Our target is ureidoglycolate lyase from an unclassified Devosia.

Here is the target sequence: MQIEPITQDGLGDLALLLAAPDGQYRDLPQVVAHDDAPGHHGMAILCPQKIAEGPIQISTLERHPHSAQTFFAVSKTRWLVCLMPSQADGAPDIGEARCFVAGIGDAVCIHTNVWHAGLTVLDADARIAMMMWRSQSGEDGVVHTLETPLSFRL

And here is the starting minibinder: SDDDDVTLIIFNKPLPDGTTRLVIIVKIDDGDTLTYIVFVIDEDDDVEIYNITAADEEEGEEILREKGII

Here is the predicted structure of the unmutated complex.
Amino acid sequence: MQIEPITQDGLGDLALLLAAPDGQYRDLPQVVAHDDAPGHHGMAILCPQKIAEGPIQISTLERHPHSAQTFFAVSKTRWLVCLMPSQADGAPDIGEARCFVAGIGDAVCIHTNVWHAGLTVLDADARIAMMMWRSQSGEDGVVHTLETPLSFRL
Amino acid sequence: SDDDDVTLIIFNKPLPDGTTRLVIIVKIDDGDTLTYIVFVIDEDDDVEIYNITAADEEEGEEILREKGII
Repeated sequence: MQIEPITQDGLGDLALLLAAPDGQYRDLPQVVAHDDAPGHHGMAILCPQKIAEGPIQISTLERHPHSAQTFFAVSKTRWLVCLMPSQADGAPDIGEARCFVAGIGDAVCIHTNVWHAGLTVLDADARIAMMMWRSQSGEDGVVHTLETPLSFRL
Repeated sequence: SDDDDVTLIIFNKPLPDGTTRLVIIVKIDDGDTLTYIVFVIDEDDDVEIYNITAADEEEGEEILREKGII
């Protein structure tokens, strides 16, 4: 499968692209959207290591039923957003999986319940900020492990 | 009940020397205090991170301007 440049058209209904615009960005509430579950807004700086050479392989997917999740790089890197909708039974729709390359100046808000892969960074070990509602119960992560990895190429 | 409102503000700031900085601001409003977590990313290298608190937006913006962020 081919990795695509990140665009709002490509992301469709799965995520919001908040690129550094020529004009000012206005925040929309869905950037940290959540349901009525008790919790608090959280932010973390994640420190993913540069991926090894070769095809990008994805075996673990997750979704957050109660919150949107926003990422932006705070160090110079290309990074990947791999995501897909759910099938009617809630399982990841593997046939609709897409993977996008983002850069510095791109913020990506993955909507509530959208299946996505963990962070992948291409050029160097990086720092990626992540924002989401932190459910007090801790019941906001659904994980799916693929028997056969998805494989993407640049 | 807006316990916490979170706003993400992102823009390129041109500087007098012809370079540009990427500015990312996470503004958190807990009803009593505004918190601005600011990332300033230069063309080459380092990110500077600021954590600024203010009683209201007027105070917050004044601090951001004093620091040259906005």

Every structure and binding outcome here is predicted by computer, with nothing measured at the bench.

## Candidate 1: D5V

In this model, D5V appears to leave the binder better at binding the target. The aspartate, on the binder's first strand, has no stable partner, and valine only grazes target Q30. Farther along, binder I9 gains contact with target R26 and D27, and binder F11 with target Q24. Valine favors strands, so it may steady this whole stretch. This becomes the current lead.

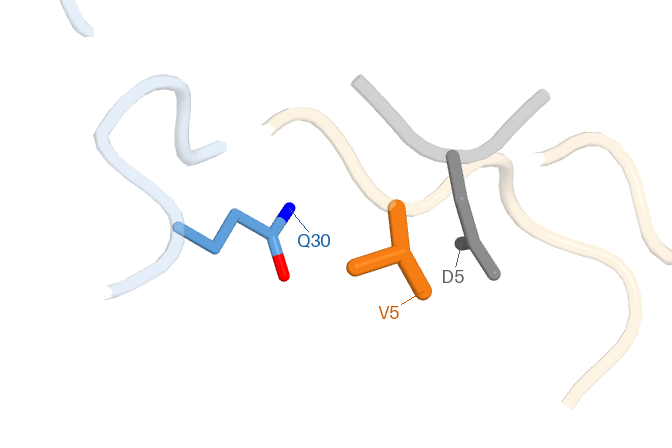
D5V beside target Q30, with the old side chain gray, the new one orange and the target blue. Here and below, any dashes link polar atoms that lie close in one sampled model; the text goes by what most predictions agree on, which may be fewer bonds.

## Candidate 2: L8N

The L8N change seems to hurt predicted binding badly. This first-strand leucine rests against target L18, V31 and F72. With asparagine, the binder cannot be placed reliably, probably because a polar amide suits that greasy patch poorly.

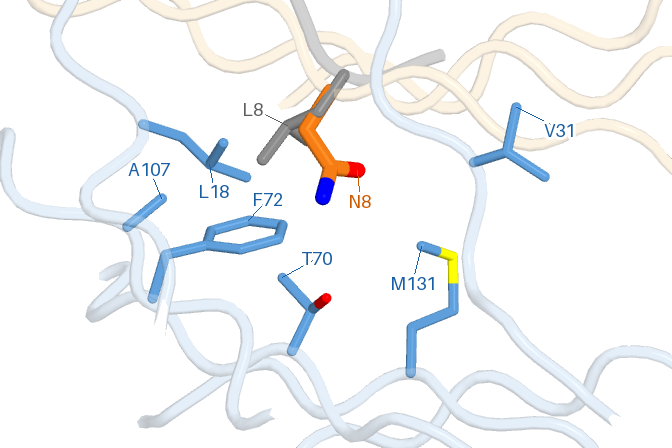
L8N among target residues including L18, V31 and F72.

## Candidate 3: I10V and V26L

If we make I10V and V26L, binding is predicted to be much poorer. Binder I10 normally meets target L18 and A20, while binder V26, on the second strand, meets target M43, F72 and M131. Now no dependable arrangement emerges. Shrinking one might leave a gap and enlarging the other might cause crowding, but we cannot separate them.

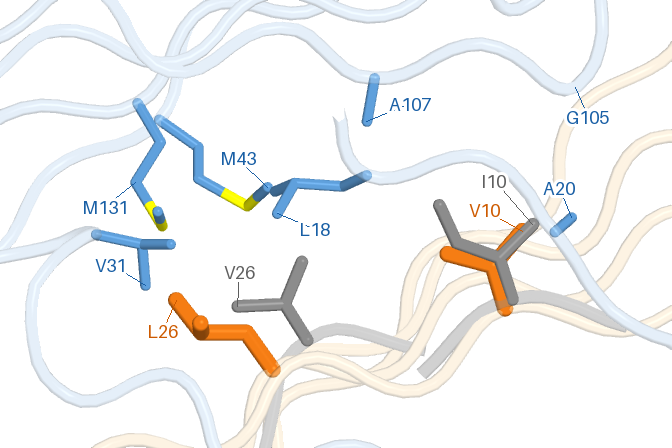
I10V and V26L with target residues including L18, A20, M43 and M131.

## Candidate 4: F11E and F39H

Against the current lead, the variant with F11E and F39H loses heavily on predicted affinity. In the lead, binder F11 lies against target Q24 and Y25, and the binder's third strand presses F39 onto target M43, I45, F72 and V74. The variant's placement is uncertain. Both replacements are more polar, and either could spoil the packing.

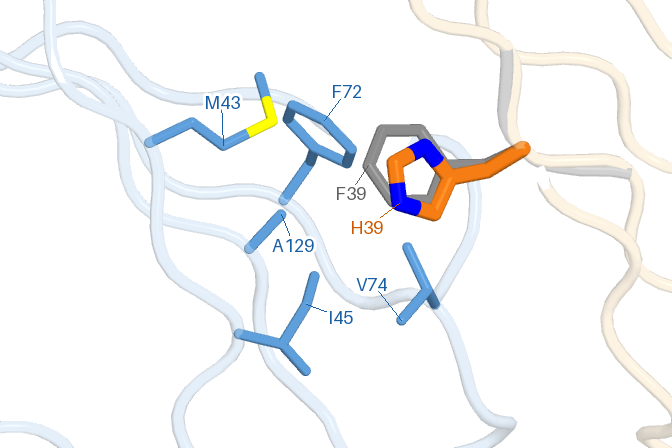
F39H, overlaid on the earlier design's pose, with target M43, I45, F72, V74 and A129.

## Candidate 5: I37A and E43D

In this binder, I37A with E43D does not appreciably alter predicted binding. On the third strand, alanine only brushes target M43, where isoleucine nestles. Binder loop residue 43 loses its backbone hydrogen bond to target K76, and binder I9 and F11 let go of target D27 and Q24, respectively. These losses don't explain a tie. We keep the current lead.

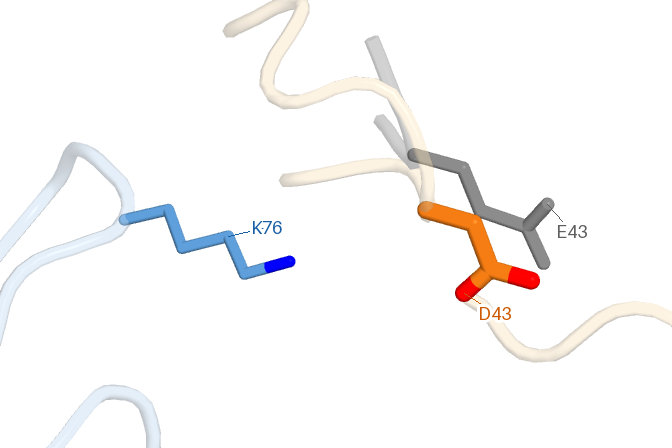
E43D beside target K76.

## Candidate 6: L8Q

Here's the takeaway for L8Q: predicted binding deteriorates sharply. Leucine's fit against target L18, V31 and F72 gives way to an uncertain complex. Glutamine is longer than asparagine and also fares badly, which suggests polarity is the trouble.

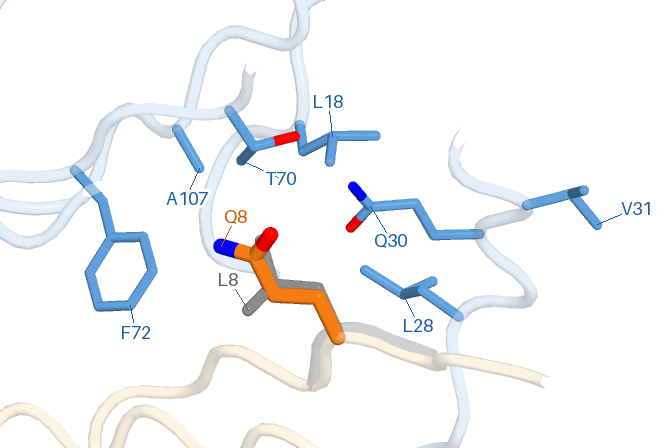
L8Q among target residues including L18, V31 and F72.

## Candidate 7: K27R

In this model, K27R appears to leave the binder no better or worse at binding. The second-strand lysine forms a salt bridge with target D27. Arginine keeps the charge but hardly reaches that partner, and binder I9 loses target R26. The bridge looks dispensable, and the current lead stays.

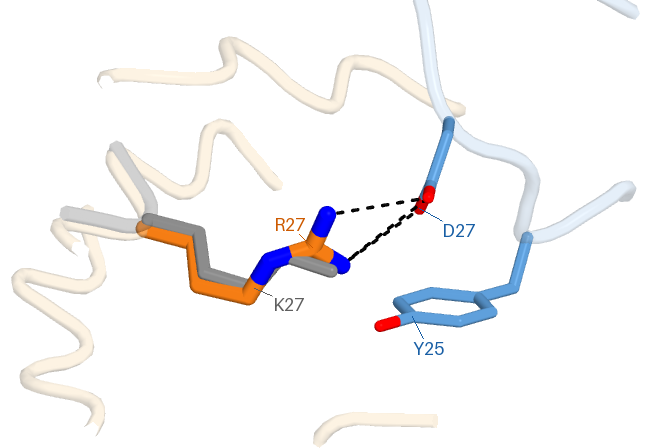
K27R with target Y25 and D27.

## Candidate 8: V26R and D42F

Together, V26R and D42F seem to hurt modelled binding severely, leaving no trustworthy placement. Binder D42, on the third strand, only skims target K76, whereas V26 sits against target M43, F72 and M131. A long, charged arginine in that nonpolar spot is the likelier culprit, though the pairing leaves this unproven.

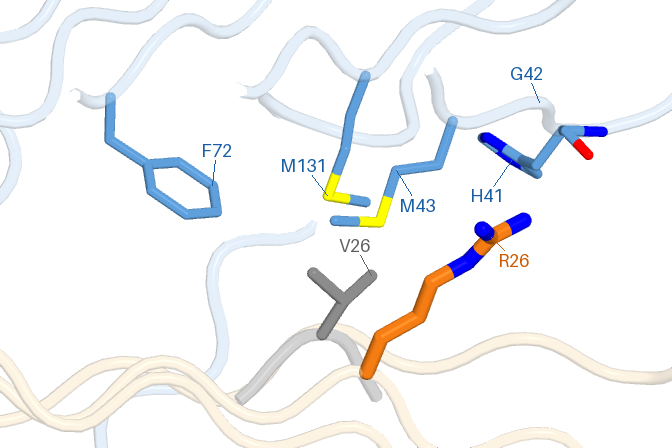
V26R with target H41, G42, M43, F72 and M131.

## Candidate 9: F11I

If we make F11I, binding is expected to be poorer. The ring's contact with target Q24 and Y25 gives way to a faint touch on target A20 and P21. Binder I9 also loses target R26, and binder K27 its salt bridge. This target loop may prefer a broad aromatic face.

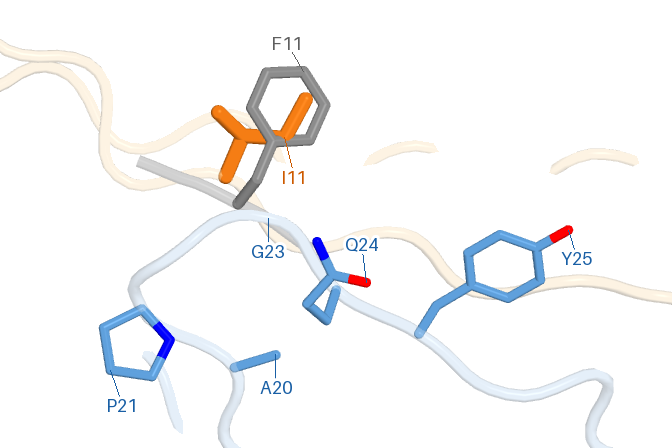
F11I with target A20, P21, G23, Q24 and Y25.

## Candidate 10: I10A

Against the current lead, I10A loses by a wide margin on computed affinity. Isoleucine reaches target L18 and A20, but with alanine the binder has no clear docking position. A lone methyl group is probably too small to fill the space.

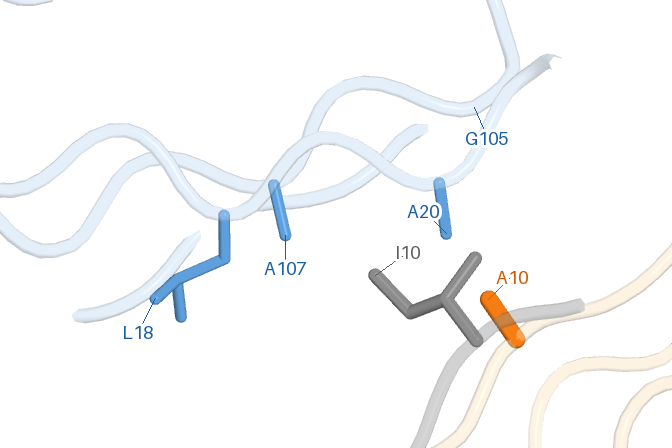
I10A with target L18, A20, G105 and A107.

## Candidate 11: L22S

In this binder, L22S reduces predicted binding. The second-strand leucine covers target I104 and G105. Serine finds no lasting contact, presumably being too short and polar, and binder I9 slips off target R26.

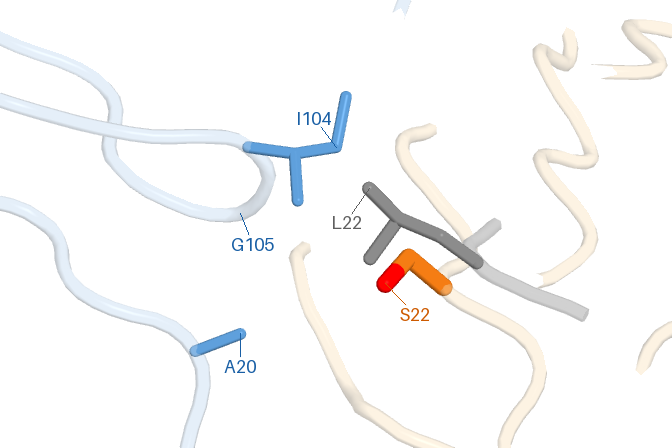
L22S with target A20, I104 and G105.

## Candidate 12: L8K and I10R

Here's the takeaway for L8K with I10R: modelled binding deteriorates greatly. The original pair covers target L18, A20, V31 and F72, and the new pair yields no reliable complex. Burying positive charges on that surface is probably costly, though we can't apportion the loss.

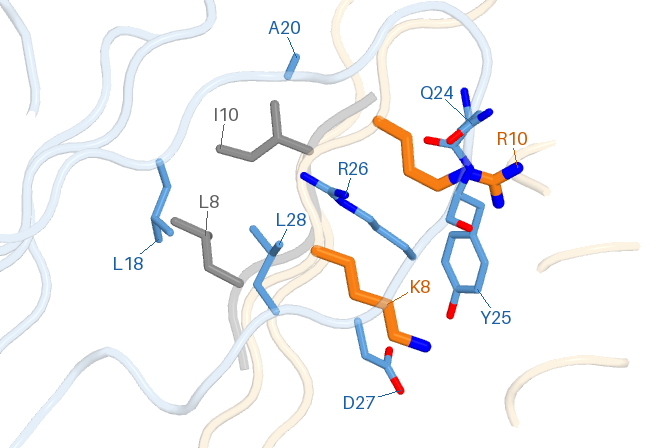
L8K and I10R, overlaid on the earlier design's pose, with target residues including L18, A20 and D27.

## Candidate 13: I37L

In this model, I37L appears to leave the binder worse at binding the target. Both side chains lean on target M43, and binder N12 even gains a backbone-to-backbone hydrogen bond with target P21. The contacts don't account for this decline.

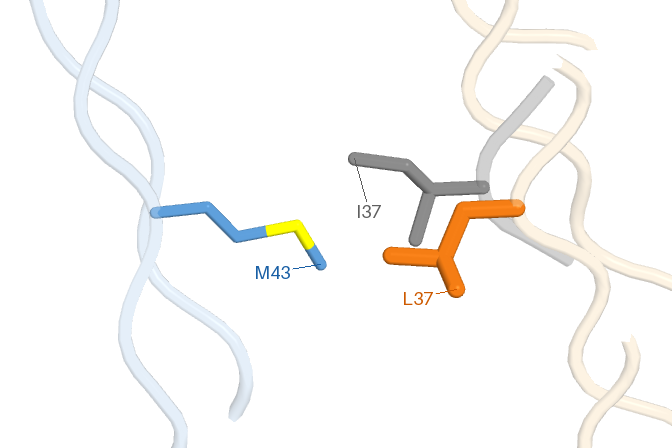
I37L beside target M43.

## Candidate 14: I24L

The I24L change seems to hurt predicted binding. Isoleucine, on the second strand, rests on target F72, while leucine leaves the binder's position in doubt. The two are equally large and similarly greasy, so shape is the plausible difference.

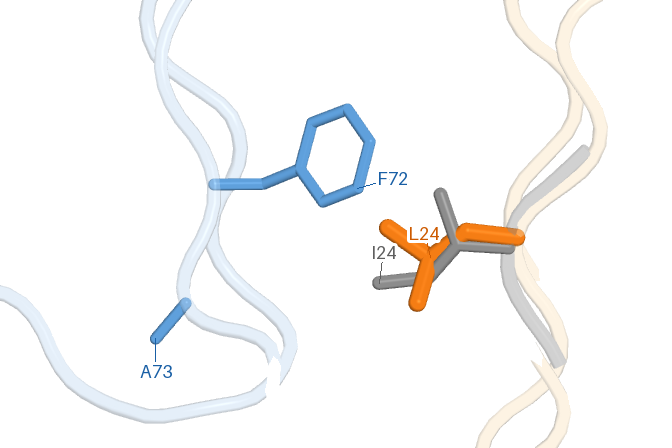
I24L with target F72 and A73.

## Candidate 15: F11D

If we make F11D, binding is predicted to be far poorer. We remove the ring that lies against target Q24 and Y25, and no convincing arrangement remains. A short, charged aspartate seems an even weaker substitute for that surface than isoleucine.

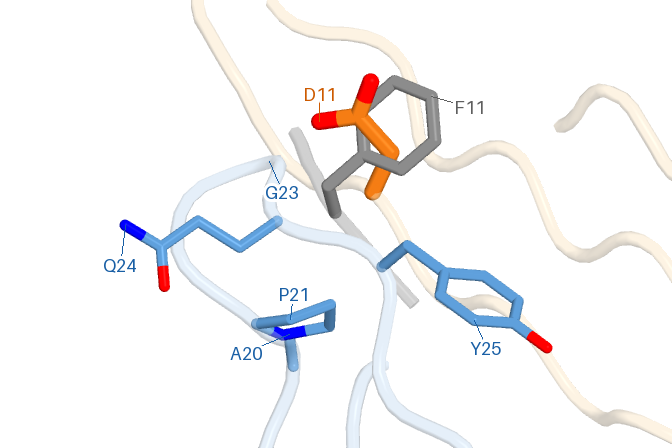
F11D with target A20, P21, G23, Q24 and Y25.

## Candidate 16: N12V and I24Y

Against the current lead, the variant with N12V and I24Y wins decisively on predicted affinity. On the first strand, asparagine grazes target A20, P21, G23 and Q24, and valine grazes just A20 and G23. Tyrosine keeps isoleucine's contact with target F72, spreads onto target A73, V74 and G105, and hydrogen-bonds to the backbones of A73 and G105.

That chemistry makes sense: the ring covers nonpolar surface, while the hydroxyl can satisfy backbone groups. Tyrosine looks like the main contributor, but neither change is tested alone, so the credit stays with the pair. We carry both forward.

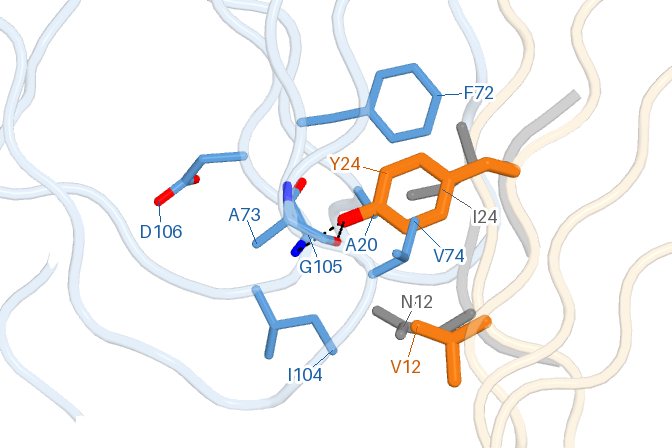
I24Y and N12V with target residues including A20, F72, A73, V74 and G105.

## What the predictions favor

The best design overall carries D5V, N12V and I24Y, and is predicted to bind far better than the start, with a confidently modelled interface.

Here is its sequence: SDDDVVTLIIFVKPLPDGTTRLVYIVKIDDGDTLTYIVFVIDEDDDVEIYNITAADEEEGEEILREKGII

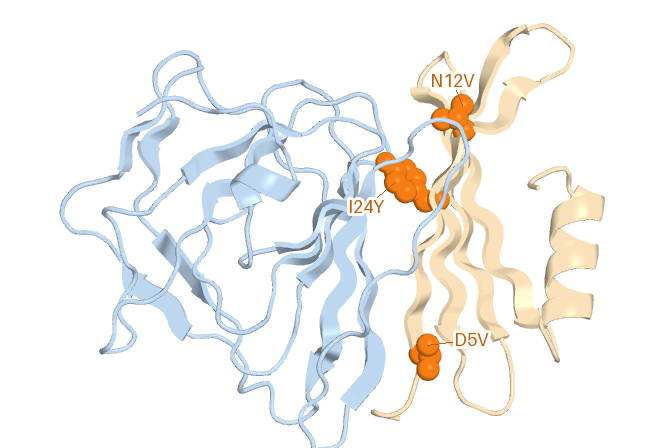
The whole final complex, with the target pale blue, the binder pale orange and side chains that differ from the start as orange spheres.

So what does this target want? The predictions favor a nonpolar sheet laid over target F72 and its neighbors L18, M43, V74 and M131. On the binder, that means leucine at 8, isoleucine at 10, and leucine at 22 reaching target I104. Compact V26 and aromatic F39 belong to the same face, though we only see them changed in pairs.

They also favor tyrosine at binder position 24, combining packing with hydrogen bonds to the target backbone, in company with valine at 12. Valine beats aspartate at 5. Phenylalanine is the best residue tried at 11, although its loop contact is not evident in the final complex.

What should we avoid on the binder? The predictions discourage polar or charged side chains on the nonpolar face, and shortening position 10. Even swapping isoleucine for leucine is costly at 24 and 37, while the K27 salt bridge appears optional. Above all, they favor nonpolar side chains whose shapes closely fit the target.